# Editing an antibody Fv against UniProt Q9YH85

The target is the protein with UniProt accession Q9YH85, or a domain of it: ASCIVSGYGHYLTFDGFSFDFQSSCALVLCTTIHGACERSDTFPTFTVTVTAKNEDRDTSLACVVKQVEVEVFNYYIVIHRAYKYTVMINNERLYLPLKLGQGKVNIFAFGFHIVVETDFGLKVVYDWKTFLSVTIPRSFQNLTYGLCGRYNGNPDDDLVAAGGTPRFGVTDFVQSWAKRDTFCR

The starting Fv, numbered sequentially along each chain (H: heavy, L: light, no prefix for target residues): VH: QVQLVQSGAEVKKPGSSVKVSCKASGGTFSSYFMSWVRQAPGQGLEWIGGIIPSFGYANYNAKFQGRVTITVDKSTTTAYMELSSLRSEDTAVYFCARESGKSYSYGMDVWGQGTTVTVSS VL: DIQMTQSPSSLSASVGDRVTITCKASQSIDSYVAWYQQKPGKAPKFLIYAASSLQSGVPDRFSGSGSGTDFTLTISSLQPEDFATYFCQQSYDSPYTFGQGTKLEIK

The two are predicted to dock like this:
Amino acid sequence: ASCIVSGYGHYLTFDGFSFDFQSSCALVLCTTIHGACERSDTFPTFTVTVTAKNEDRDTSLACVVKQVEVEVFNYYIVIHRAYKYTVMINNERLYLPLKLGQGKVNIFAFGFHIVVETDFGLKVVYDWKTFLSVTIPRSFQNLTYGLCGRYNGNPDDDLVAAGGTPRFGVTDFVQSWAKRDTFCR
Amino acid sequence: QVQLVQSGAEVKKPGSSVKVSCKASGGTFSSYFMSWVRQAPGQGLEWIGGIIPSFGYANYNAKFQGRVTITVDKSTTTAYMELSSLRSEDTAVYFCARESGKSYSYGMDVWGQGTTVTVSS
Amino acid sequence: DIQMTQSPSSLSASVGDRVTITCKASQSIDSYVAWYQQKPGKAPKFLIYAASSLQSGVPDRFSGSGSGTDFTLTISSLQPEDFATYFCQQSYDSPYTFGQGTKLEIK
Repeated sequence: ASCIVSGYGHYLTFDGFSFDFQSSCALVLCTTIHGACERSDTFPTFTVTVTAKNEDRDTSLACVVKQVEVEVFNYYIVIHRAYKYTVMINNERLYLPLKLGQGKVNIFAFGFHIVVETDFGLKVVYDWKTFLSVTIPRSFQNLTYGLCGRYNGNPDDDLVAAGGTPRFGVTDFVQSWAKRDTFCR
Repeated sequence: QVQLVQSGAEVKKPGSSVKVSCKASGGTFSSYFMSWVRQAPGQGLEWIGGIIPSFGYANYNAKFQGRVTITVDKSTTTAYMELSSLRSEDTAVYFCARESGKSYSYGMDVWGQGTTVTVSS
Repeated sequence: DIQMTQSPSSLSASVGDRVTITCKASQSIDSYVAWYQQKPGKAPKFLIYAASSLQSGVPDRFSGSGSGTDFTLTISSLQPEDFATYFCQQSYDSPYTFGQGTKLEIK
């Protein structure tokens, strides 16, 4: 299943629920890490975070994806639109292509996009502008939280806040998934 | 082993539409970046747009946005390009081409045979 | 859009000659350049990617170089089958853009 962020702050969850929200906060799109619950070592853990820039309302540049973060295995990967075709990995800037952990994570260019792939099927695709896609295999059904929803086939329960409270309005839902940021308003 | 086979030549009147197909065989269609590129007689190459089949996300050259629609059918591994409001200057050979992320080649390494579209009154 | 400017637009050469074709980008594109060969009535054939990497199955008389804005395709010893039109293409940003082409003709 795929979760999509596109221009004008458009979001499409794994379960097909769509919503609009414009924010400059770093927002958790998809994470397997939620709460203090026991976490099996048999499933990889990951977090994908997006930061948008929504100061420009021009139709060609109304909302850009400024930064994408992928935390997986022991890697903290930062992709920033100002540093095209490079990534920060654990605070070191590296040029594409990259093969990490003997193929556990592959990072490469693909048709003016950057692609992050893992050996367990996480795939992140970013066009350096307005389009971001997160794809996960079916084995992660009911294991994910964040703006991309629960991945359980039910779009009606996709709006679960970080605290676990259902039935938020879109604003409360999105803000609950914001990482701490002094400018997150 | 990857092959792209396009639909046959078309003759169209101005103002009409054309839809060209590109069937892929071999490889993993869902992982391609499928592009459409045209070449007017005696001219160079012009990128029209492209699509990643697994998401249905299309990206267009702004020169064609509003007149072109690029789609895929994953069940038949076929990409489509539809160009509307045809003009005589749209007379060209239309190619589909794929880029494979698995190869790290950063280019269109497999091309269809081309589809000649002639727009004449 | 990133403009790709090729030179020369046409070139006459003999079998065995060394041929150089250049391509200049309107902005830095790192090494995100591909080169294609096209014969009349045929689809382009992929030769070079990432400015200097040779595609599988392409003879080693073909080579590419450059980064930033200036790129070169070289054919070290021209063969009869190399007479064709050559295009550079940037893959740095959308839309993909091609150079105008260089027609290589037999002298």

Every verdict on binding here comes from a computed assessment of a computed structure, and nothing is measured.

## Round 1: H:Ser100→Pro / H:Ser105→Pro / L:Asp30→Tyr

Two prolines in CDR-H3 and a tyrosine in CDR-L1 leave predicted binding unchanged. H:Pro105 rests against Tyr85, where the serine has no stable contact, while H:Pro100 and L:Tyr30 give up faint contacts with Phe110 and Lys84. H:Lys102 reaches Phe108, but H:Tyr104 leaves Pro97 and Phe108, and H:Glu99 loses its hydrogen bond to the Gly111 backbone. Gains and losses may cancel, and the starting design remains the baseline.

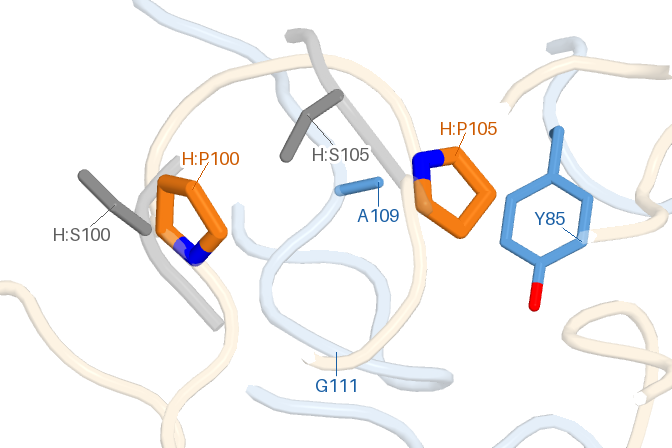
H:Ser105→Pro / H:Ser100→Pro near Tyr85, Ala109 and Gly111, with the old binder overlaid on the new pose, old side chains gray, new ones orange and target residues blue. The close-ups each come from a single predicted structure, whose polar contacts are dashed; some don't hold up in repeat predictions, and the text doesn't count them.

## Round 2: L:Val33→Leu / L:Ala34→Asn / L:Ser91→His

With these CDR-L1 and CDR-L3 edits, predicted binding is reduced. In the baseline, only L:Ser91 of the three meets the target, grazing Tyr85 and Phe112. The edited Fv cannot be placed reliably, so there are no new contacts to compare. Larger side chains might disturb the loops from within. The edits are dropped.

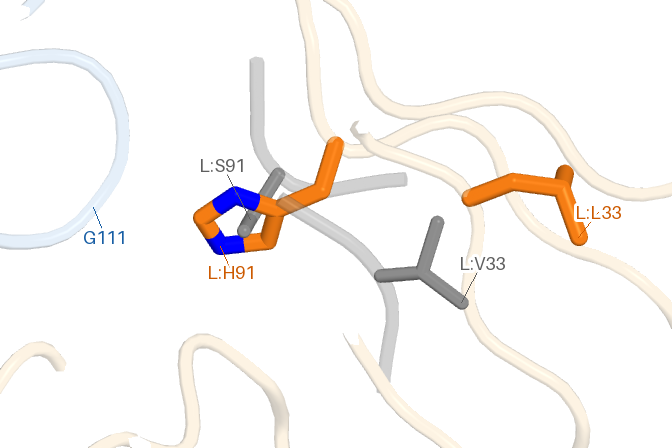
L:Ser91→His / L:Val33→Leu, shown with Gly111.

## Round 3: H:Lys102→Arg / H:Tyr106→Trp

This CDR-H3 pair makes no clear difference to predicted binding. Where lysine only brushes Glu117, H:Arg102 forms a salt bridge and also lies against Phe108, a setting suited to its flat, charged tip. H:Ser103 gains a backbone hydrogen bond with Ala109. Possibly offsetting this, H:Trp106 loses the tyrosine's contact with Ala109, H:Glu99 releases Gly111, and H:Tyr104 leaves Phe108. The baseline stays.

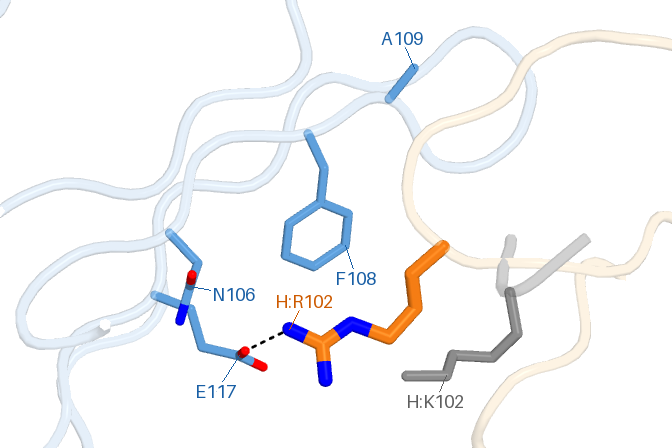
H:Lys102→Arg beside Phe108, Ala109 and Glu117, with the old binder overlaid on the new pose.

## Round 4: H:Gly27→Tyr / H:Ser54→Glu / H:Lys102→Arg / H:Ser105→Pro

These edits across the three heavy-chain CDRs improve predicted binding, and all enter the baseline. The pose shifts. H:Arg102 again engages Phe108 and Glu117, and both it and H:Ser103 hydrogen-bond to Ala109, backbone to backbone. Replacing serines without stable contacts, H:Pro105 meets Tyr85 and H:Glu54 forms a salt bridge with Lys123, though close to the like charge of Glu117. H:Tyr27 stays clear of the target.

H:Glu99 and H:Tyr104 lose their holds as in round 1. The arginine and proline bring no gain in their earlier, separate combinations, so they may work together to seat CDR-H3, but no edit is isolated.

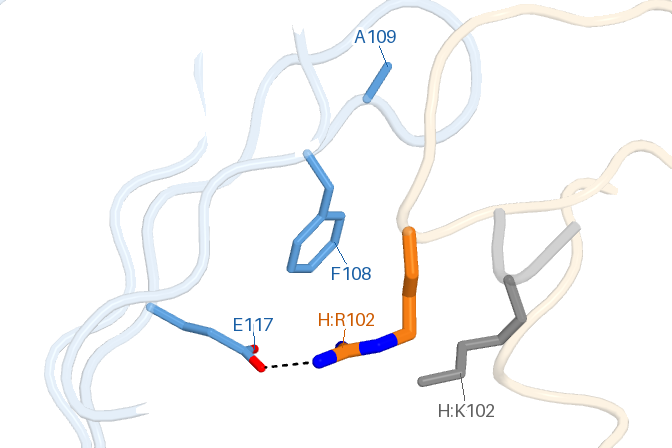
H:Lys102→Arg with Phe108, Ala109 and Glu117, the old binder superimposed on the new pose.

## Round 5: H:Tyr57→Trp / H:Tyr106→Trp / L:Ser94→Asn

Predicted binding holds level after these three edits, and none is kept. In CDR-H2, H:Trp57 covers His113, Val125 and Phe131 just as tyrosine does, so the larger ring finds no new partner. L:Asn94 preserves the CDR-L3 contact with Phe112, and neither residue at H:106 engages the target. The backbone bonds to Ala109 disappear without an evident net cost.

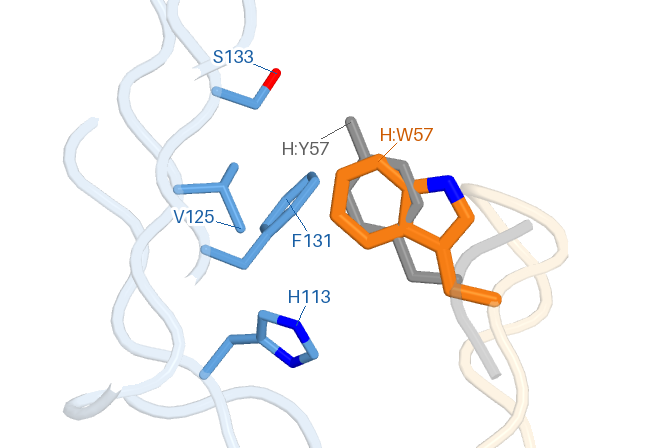
H:Tyr57→Trp among His113, Val125, Phe131 and Ser133.

## Round 6: H:Tyr27→Gly / H:Pro105→Ser / L:Ser91→Thr

Two reversions and a CDR-L3 threonine reduce predicted binding, so the baseline stands. H:Ser105 lacks the proline's contact with Tyr85, the Ala109 backbone bonds vanish, and H:Pro53 leaves Phe110. A new backbone hydrogen bond from L:Thr91 to Tyr85 does not rescue the design. Since H:27 has no stable contact either way, losing the rigid proline is a plausible cause, although the other edits may contribute.

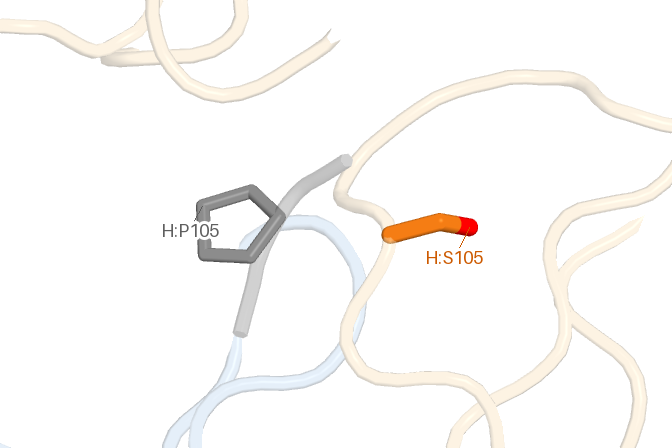
H:Pro105→Ser, with the old binder overlaid on the new pose and no target residue near enough to draw.

## Round 7: H:Phe55→Trp / H:Ser100→Pro / L:Ser94→Asn

Predicted binding is improved by this trio, which becomes the baseline. In CDR-H2, H:Phe55 lies against Val115, Lys123 and Val125, whereas tryptophan spans Val115 and Phe110. Its broader ring may suit this largely hydrophobic patch. H:Pro100, like the serine, makes no stable contact but could stiffen CDR-H3, and L:Asn94 stays on Phe112.

The gain belongs to the set, and it comes despite the loss of salt bridges from H:Glu54 to Lys123 and from L:Asp93 to Lys129.

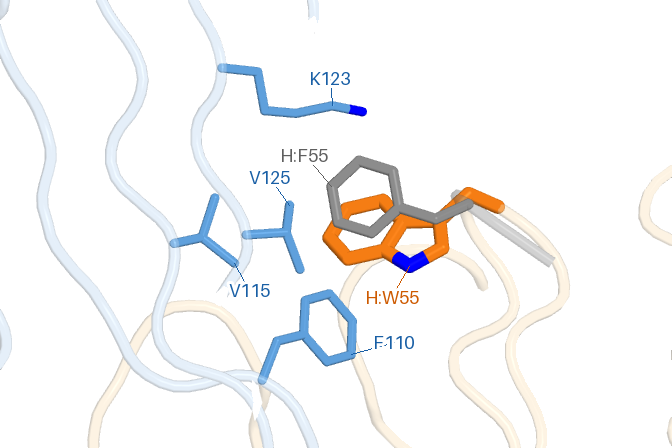
H:Phe55→Trp beside Phe110, Val115, Lys123 and Val125.

## Round 8: H:Ser30→Tyr

A tyrosine at this CDR-H1 position leaves predicted binding unchanged and is not kept. Serine and tyrosine both merely skim Phe110, suggesting that extra bulk at this edge finds little to cover.

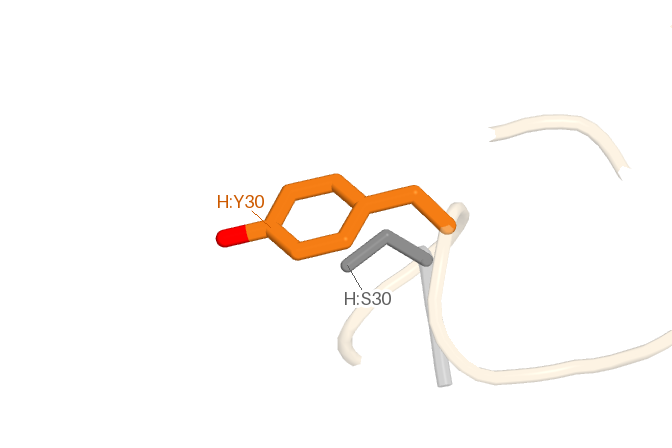
H:Ser30→Tyr, with no target residue close enough to draw.

## Round 9: H:Ser31→Asp / H:Tyr106→Leu

These CDR-H1 and CDR-H3 edits slightly improve predicted binding, and both carry forward. H:Asp31 grazes Phe110 as the serine does, and neither tyrosine nor leucine at H:106 holds the target. The contacts do not explain the small gain.

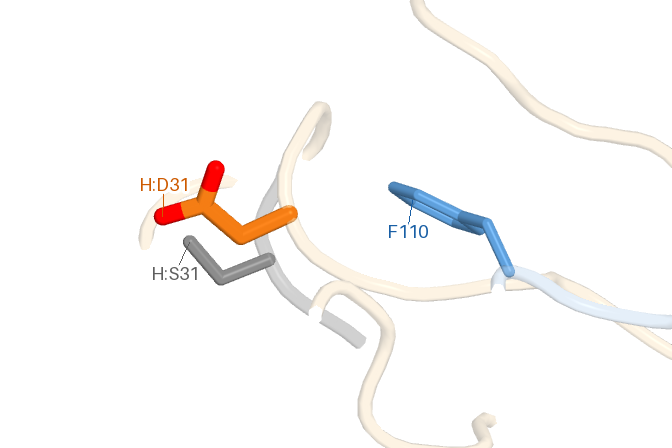
H:Ser31→Asp near Phe110.

## Round 10: H:Ser30→Val / L:Tyr32→Phe

With one edit in each chain's first CDR, predicted binding is about the same, and the baseline stays. H:Val30 still only skims Phe110. L:Phe32 keeps the tyrosine's contact with Tyr85, suggesting that the hydroxyl is dispensable. Elsewhere, H:Asn59 gains hydrogen bonds to His113 and the Phe112 backbone, while H:Phe33 leaves Phe112 and L:Tyr92 loses its backbone bond to Lys84.

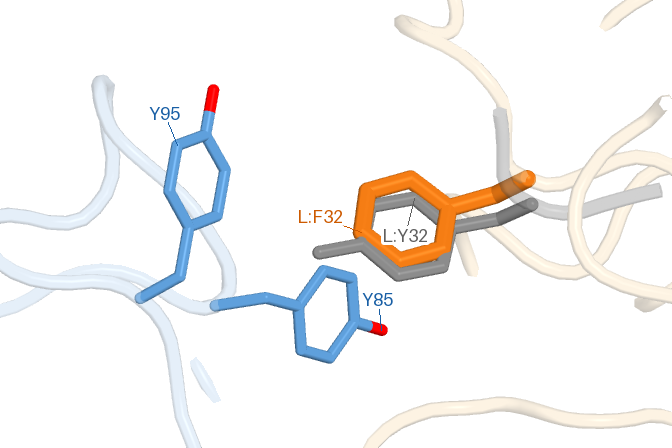
L:Tyr32→Phe with Tyr85 and Tyr95.

## Round 11: H:Trp55→Phe / H:Tyr104→Trp / H:Leu106→Tyr

These three aromatic replacements reduce predicted binding and are discarded. H:Phe55 keeps Lys123 but trades Phe110 and Val115 for Val125. H:Trp104 settles against Pro97, which the tyrosine only brushes, and H:Tyr106 remains out of stable contact. The set undoes parts of rounds 7 and 9, which may explain the decline, but the individual effects cannot be separated.

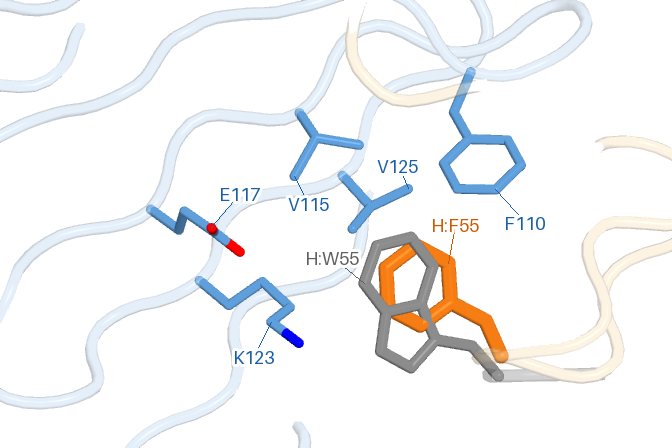
H:Trp55→Phe among Phe110, Val115, Glu117, Lys123 and Val125.

## Round 12: H:Trp55→Leu / H:Ser103→Thr / L:Ser91→Leu

Predicted binding is unchanged by this set, and the baseline holds. H:Leu55 gives up the tryptophan's packing and only grazes Lys123 and Val125. H:Thr103 retains the Ala109 bond, which runs through the backbone, and L:Leu91 touches Tyr85 as lightly as serine does. H:Tyr57 gains Ser133, and the exchanges around H:Asn59, H:Phe33 and L:Tyr92 from round 10 recur, perhaps balancing the lost packing.

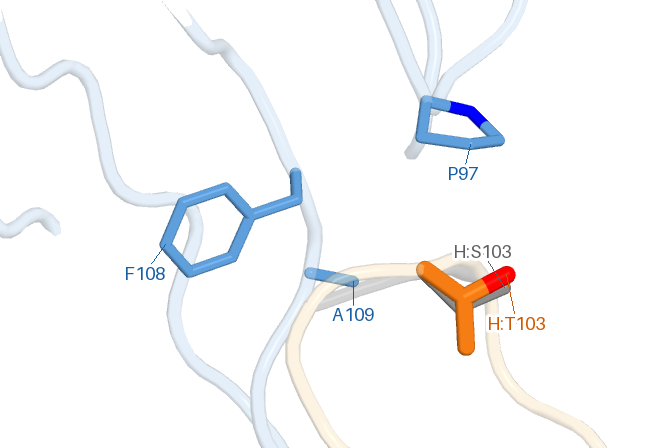
H:Ser103→Thr near Pro97, Phe108 and Ala109.

## Round 13: H:Trp55→Leu

On its own, leucine at H:55 leaves predicted binding level. Close contact with Phe110, Val115 and Lys123 goes, H:Phe33 leaves Phe112, and H:Tyr57 leaves Val125. Meanwhile H:Asn59 bonds to His113, H:Pro105 reaches Ala109, and L:Asp93 regains Lys129. Tryptophan stays in the baseline, but its large ring is not essential in these predictions, possibly because other contacts compensate.

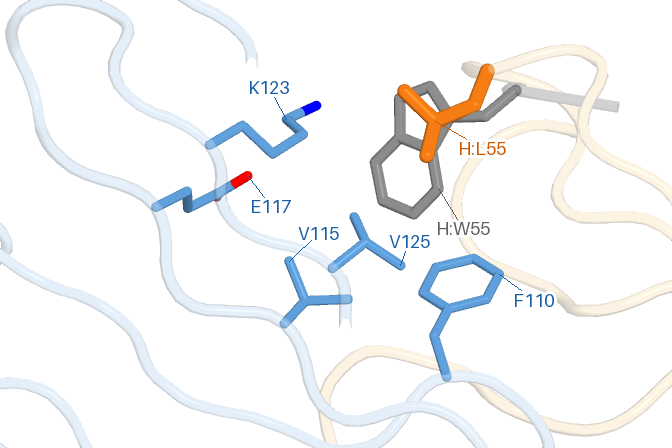
H:Trp55→Leu with Phe110, Val115, Glu117, Lys123 and Val125.

## Round 14: H:Ala58→Thr / H:Ser103→Thr

Threonines in CDR-H2 and CDR-H3 improve predicted binding, and both join the baseline. Their own contacts change little: H:Thr58 newly brushes His113, and H:Thr103 keeps the backbone bond with Ala109. Around H:58, however, H:Trp55 gains Phe108, H:Tyr57 gains Ser133, and H:Asn59 bonds to the Phe112 backbone. H:Phe33 loses Phe112, and L:Tyr92 its bond to Lys84.

Branched threonines may steady the loops. That is tentative, because similar contact changes accompany H:Thr103 in round 12 without a gain, and H:Thr58 is not tested alone.

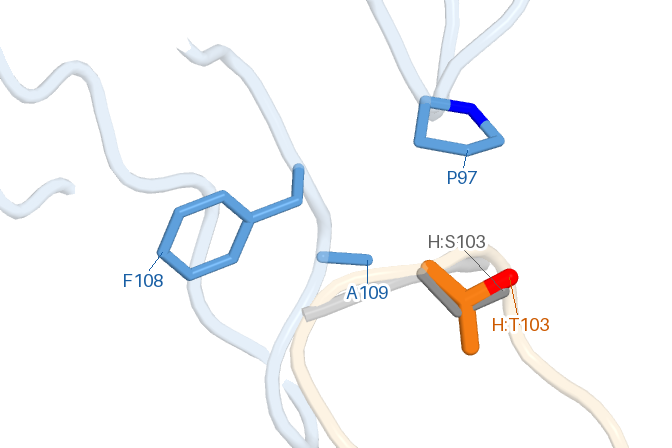
H:Ser103→Thr beside Pro97, Phe108 and Ala109.

## Round 15: H:Trp55→Phe / H:Thr103→Ser / L:Ser91→Leu

After these edits predicted binding is slightly reduced, so the baseline is retained. Tryptophan spans Phe108, Val115, Glu117 and Lys123, while phenylalanine reaches only Lys123 and Val125. Contacts at H:103 and L:91 stay the same. H:Tyr57 loses His113, and H:Glu54 recovers its salt bridge with Lys123. Poorer CDR-H2 packing may outweigh that charge pair.

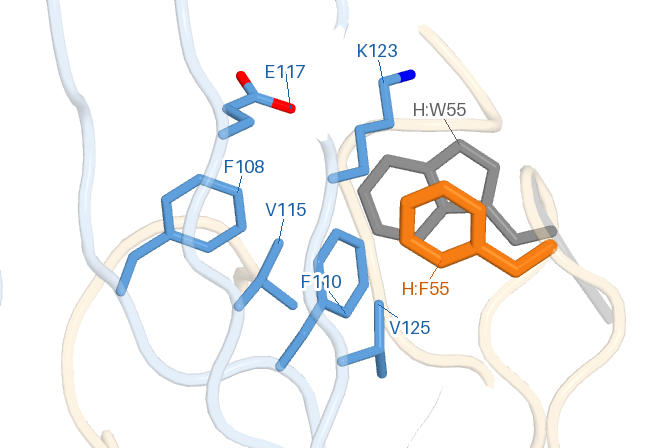
H:Trp55→Phe among Phe108, Phe110, Val115, Glu117, Lys123 and Val125.

## The resulting design

The round 14 design is the best overall, with a confidently modelled interface and predicted binding greatly improved over the start. It carries H:Gly27→Tyr / H:Ser31→Asp / H:Ser54→Glu / H:Phe55→Trp / H:Ala58→Thr / H:Ser100→Pro / H:Lys102→Arg / H:Ser103→Thr / H:Ser105→Pro / H:Tyr106→Leu / L:Ser94→Asn.

Its sequence: VH: QVQLVQSGAEVKKPGSSVKVSCKASGYTFSDYFMSWVRQAPGQGLEWIGGIIPEWGYTNYNAKFQGRVTITVDKSTTTAYMELSSLRSEDTAVYFCAREPGRTYPLGMDVWGQGTTVTVSS VL: DIQMTQSPSSLSASVGDRVTITCKASQSIDSYVAWYQQKPGKAPKFLIYAASSLQSGVPDRFSGSGSGTDFTLTISSLQPEDFATYFCQQSYDNPYTFGQGTKLEIK

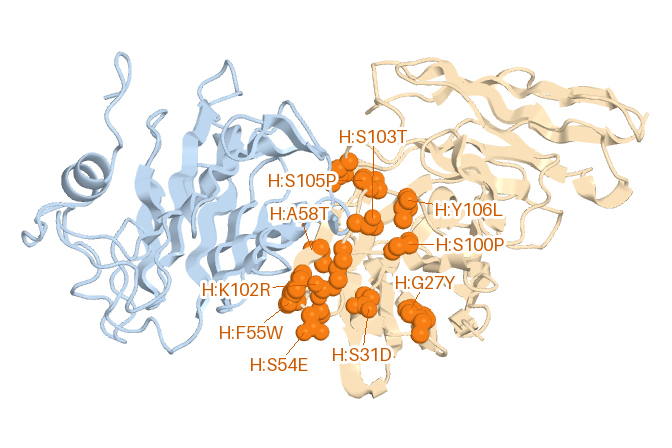
The whole final complex, with the target pale blue, the binder pale orange and side chains that differ from the start as orange spheres.

## What this target wants from a binder

The predictions favor hydrophobic and aromatic cover for the stretch from Phe108 to His113. H:Phe33 and H:Ile52 meet Phe110, while H:Trp47 and L:Tyr96 flank Phe112 alongside L:Asn94 and the hydrogen-bonding H:Asn59. Tyrosine or tryptophan at H:57 covers His113, Val125 and Phe131.

In CDR-H3, they favor the combination of arginine at H:102 for Phe108 and Glu117, a backbone that pairs with Ala109, and proline at H:105 against Tyr85. Rings at L:32 and L:92 also meet Tyr85, and the acidic L:Asp93 pairs with Lys84. Threonines at H:58 and H:103 are favored as a pair. At H:55, tryptophan and leucine fare alike, whereas both sets that restore phenylalanine do worse.

The predictions argue against enlarging L:33, L:34 and L:91 together, and suggest caution in removing H:Pro105. Extra bulk at H:30 earns nothing, and salt bridges to Lys123 and Lys129 appear expendable. Every predicted gain comes from several edits at once, so these preferences are best applied in combination.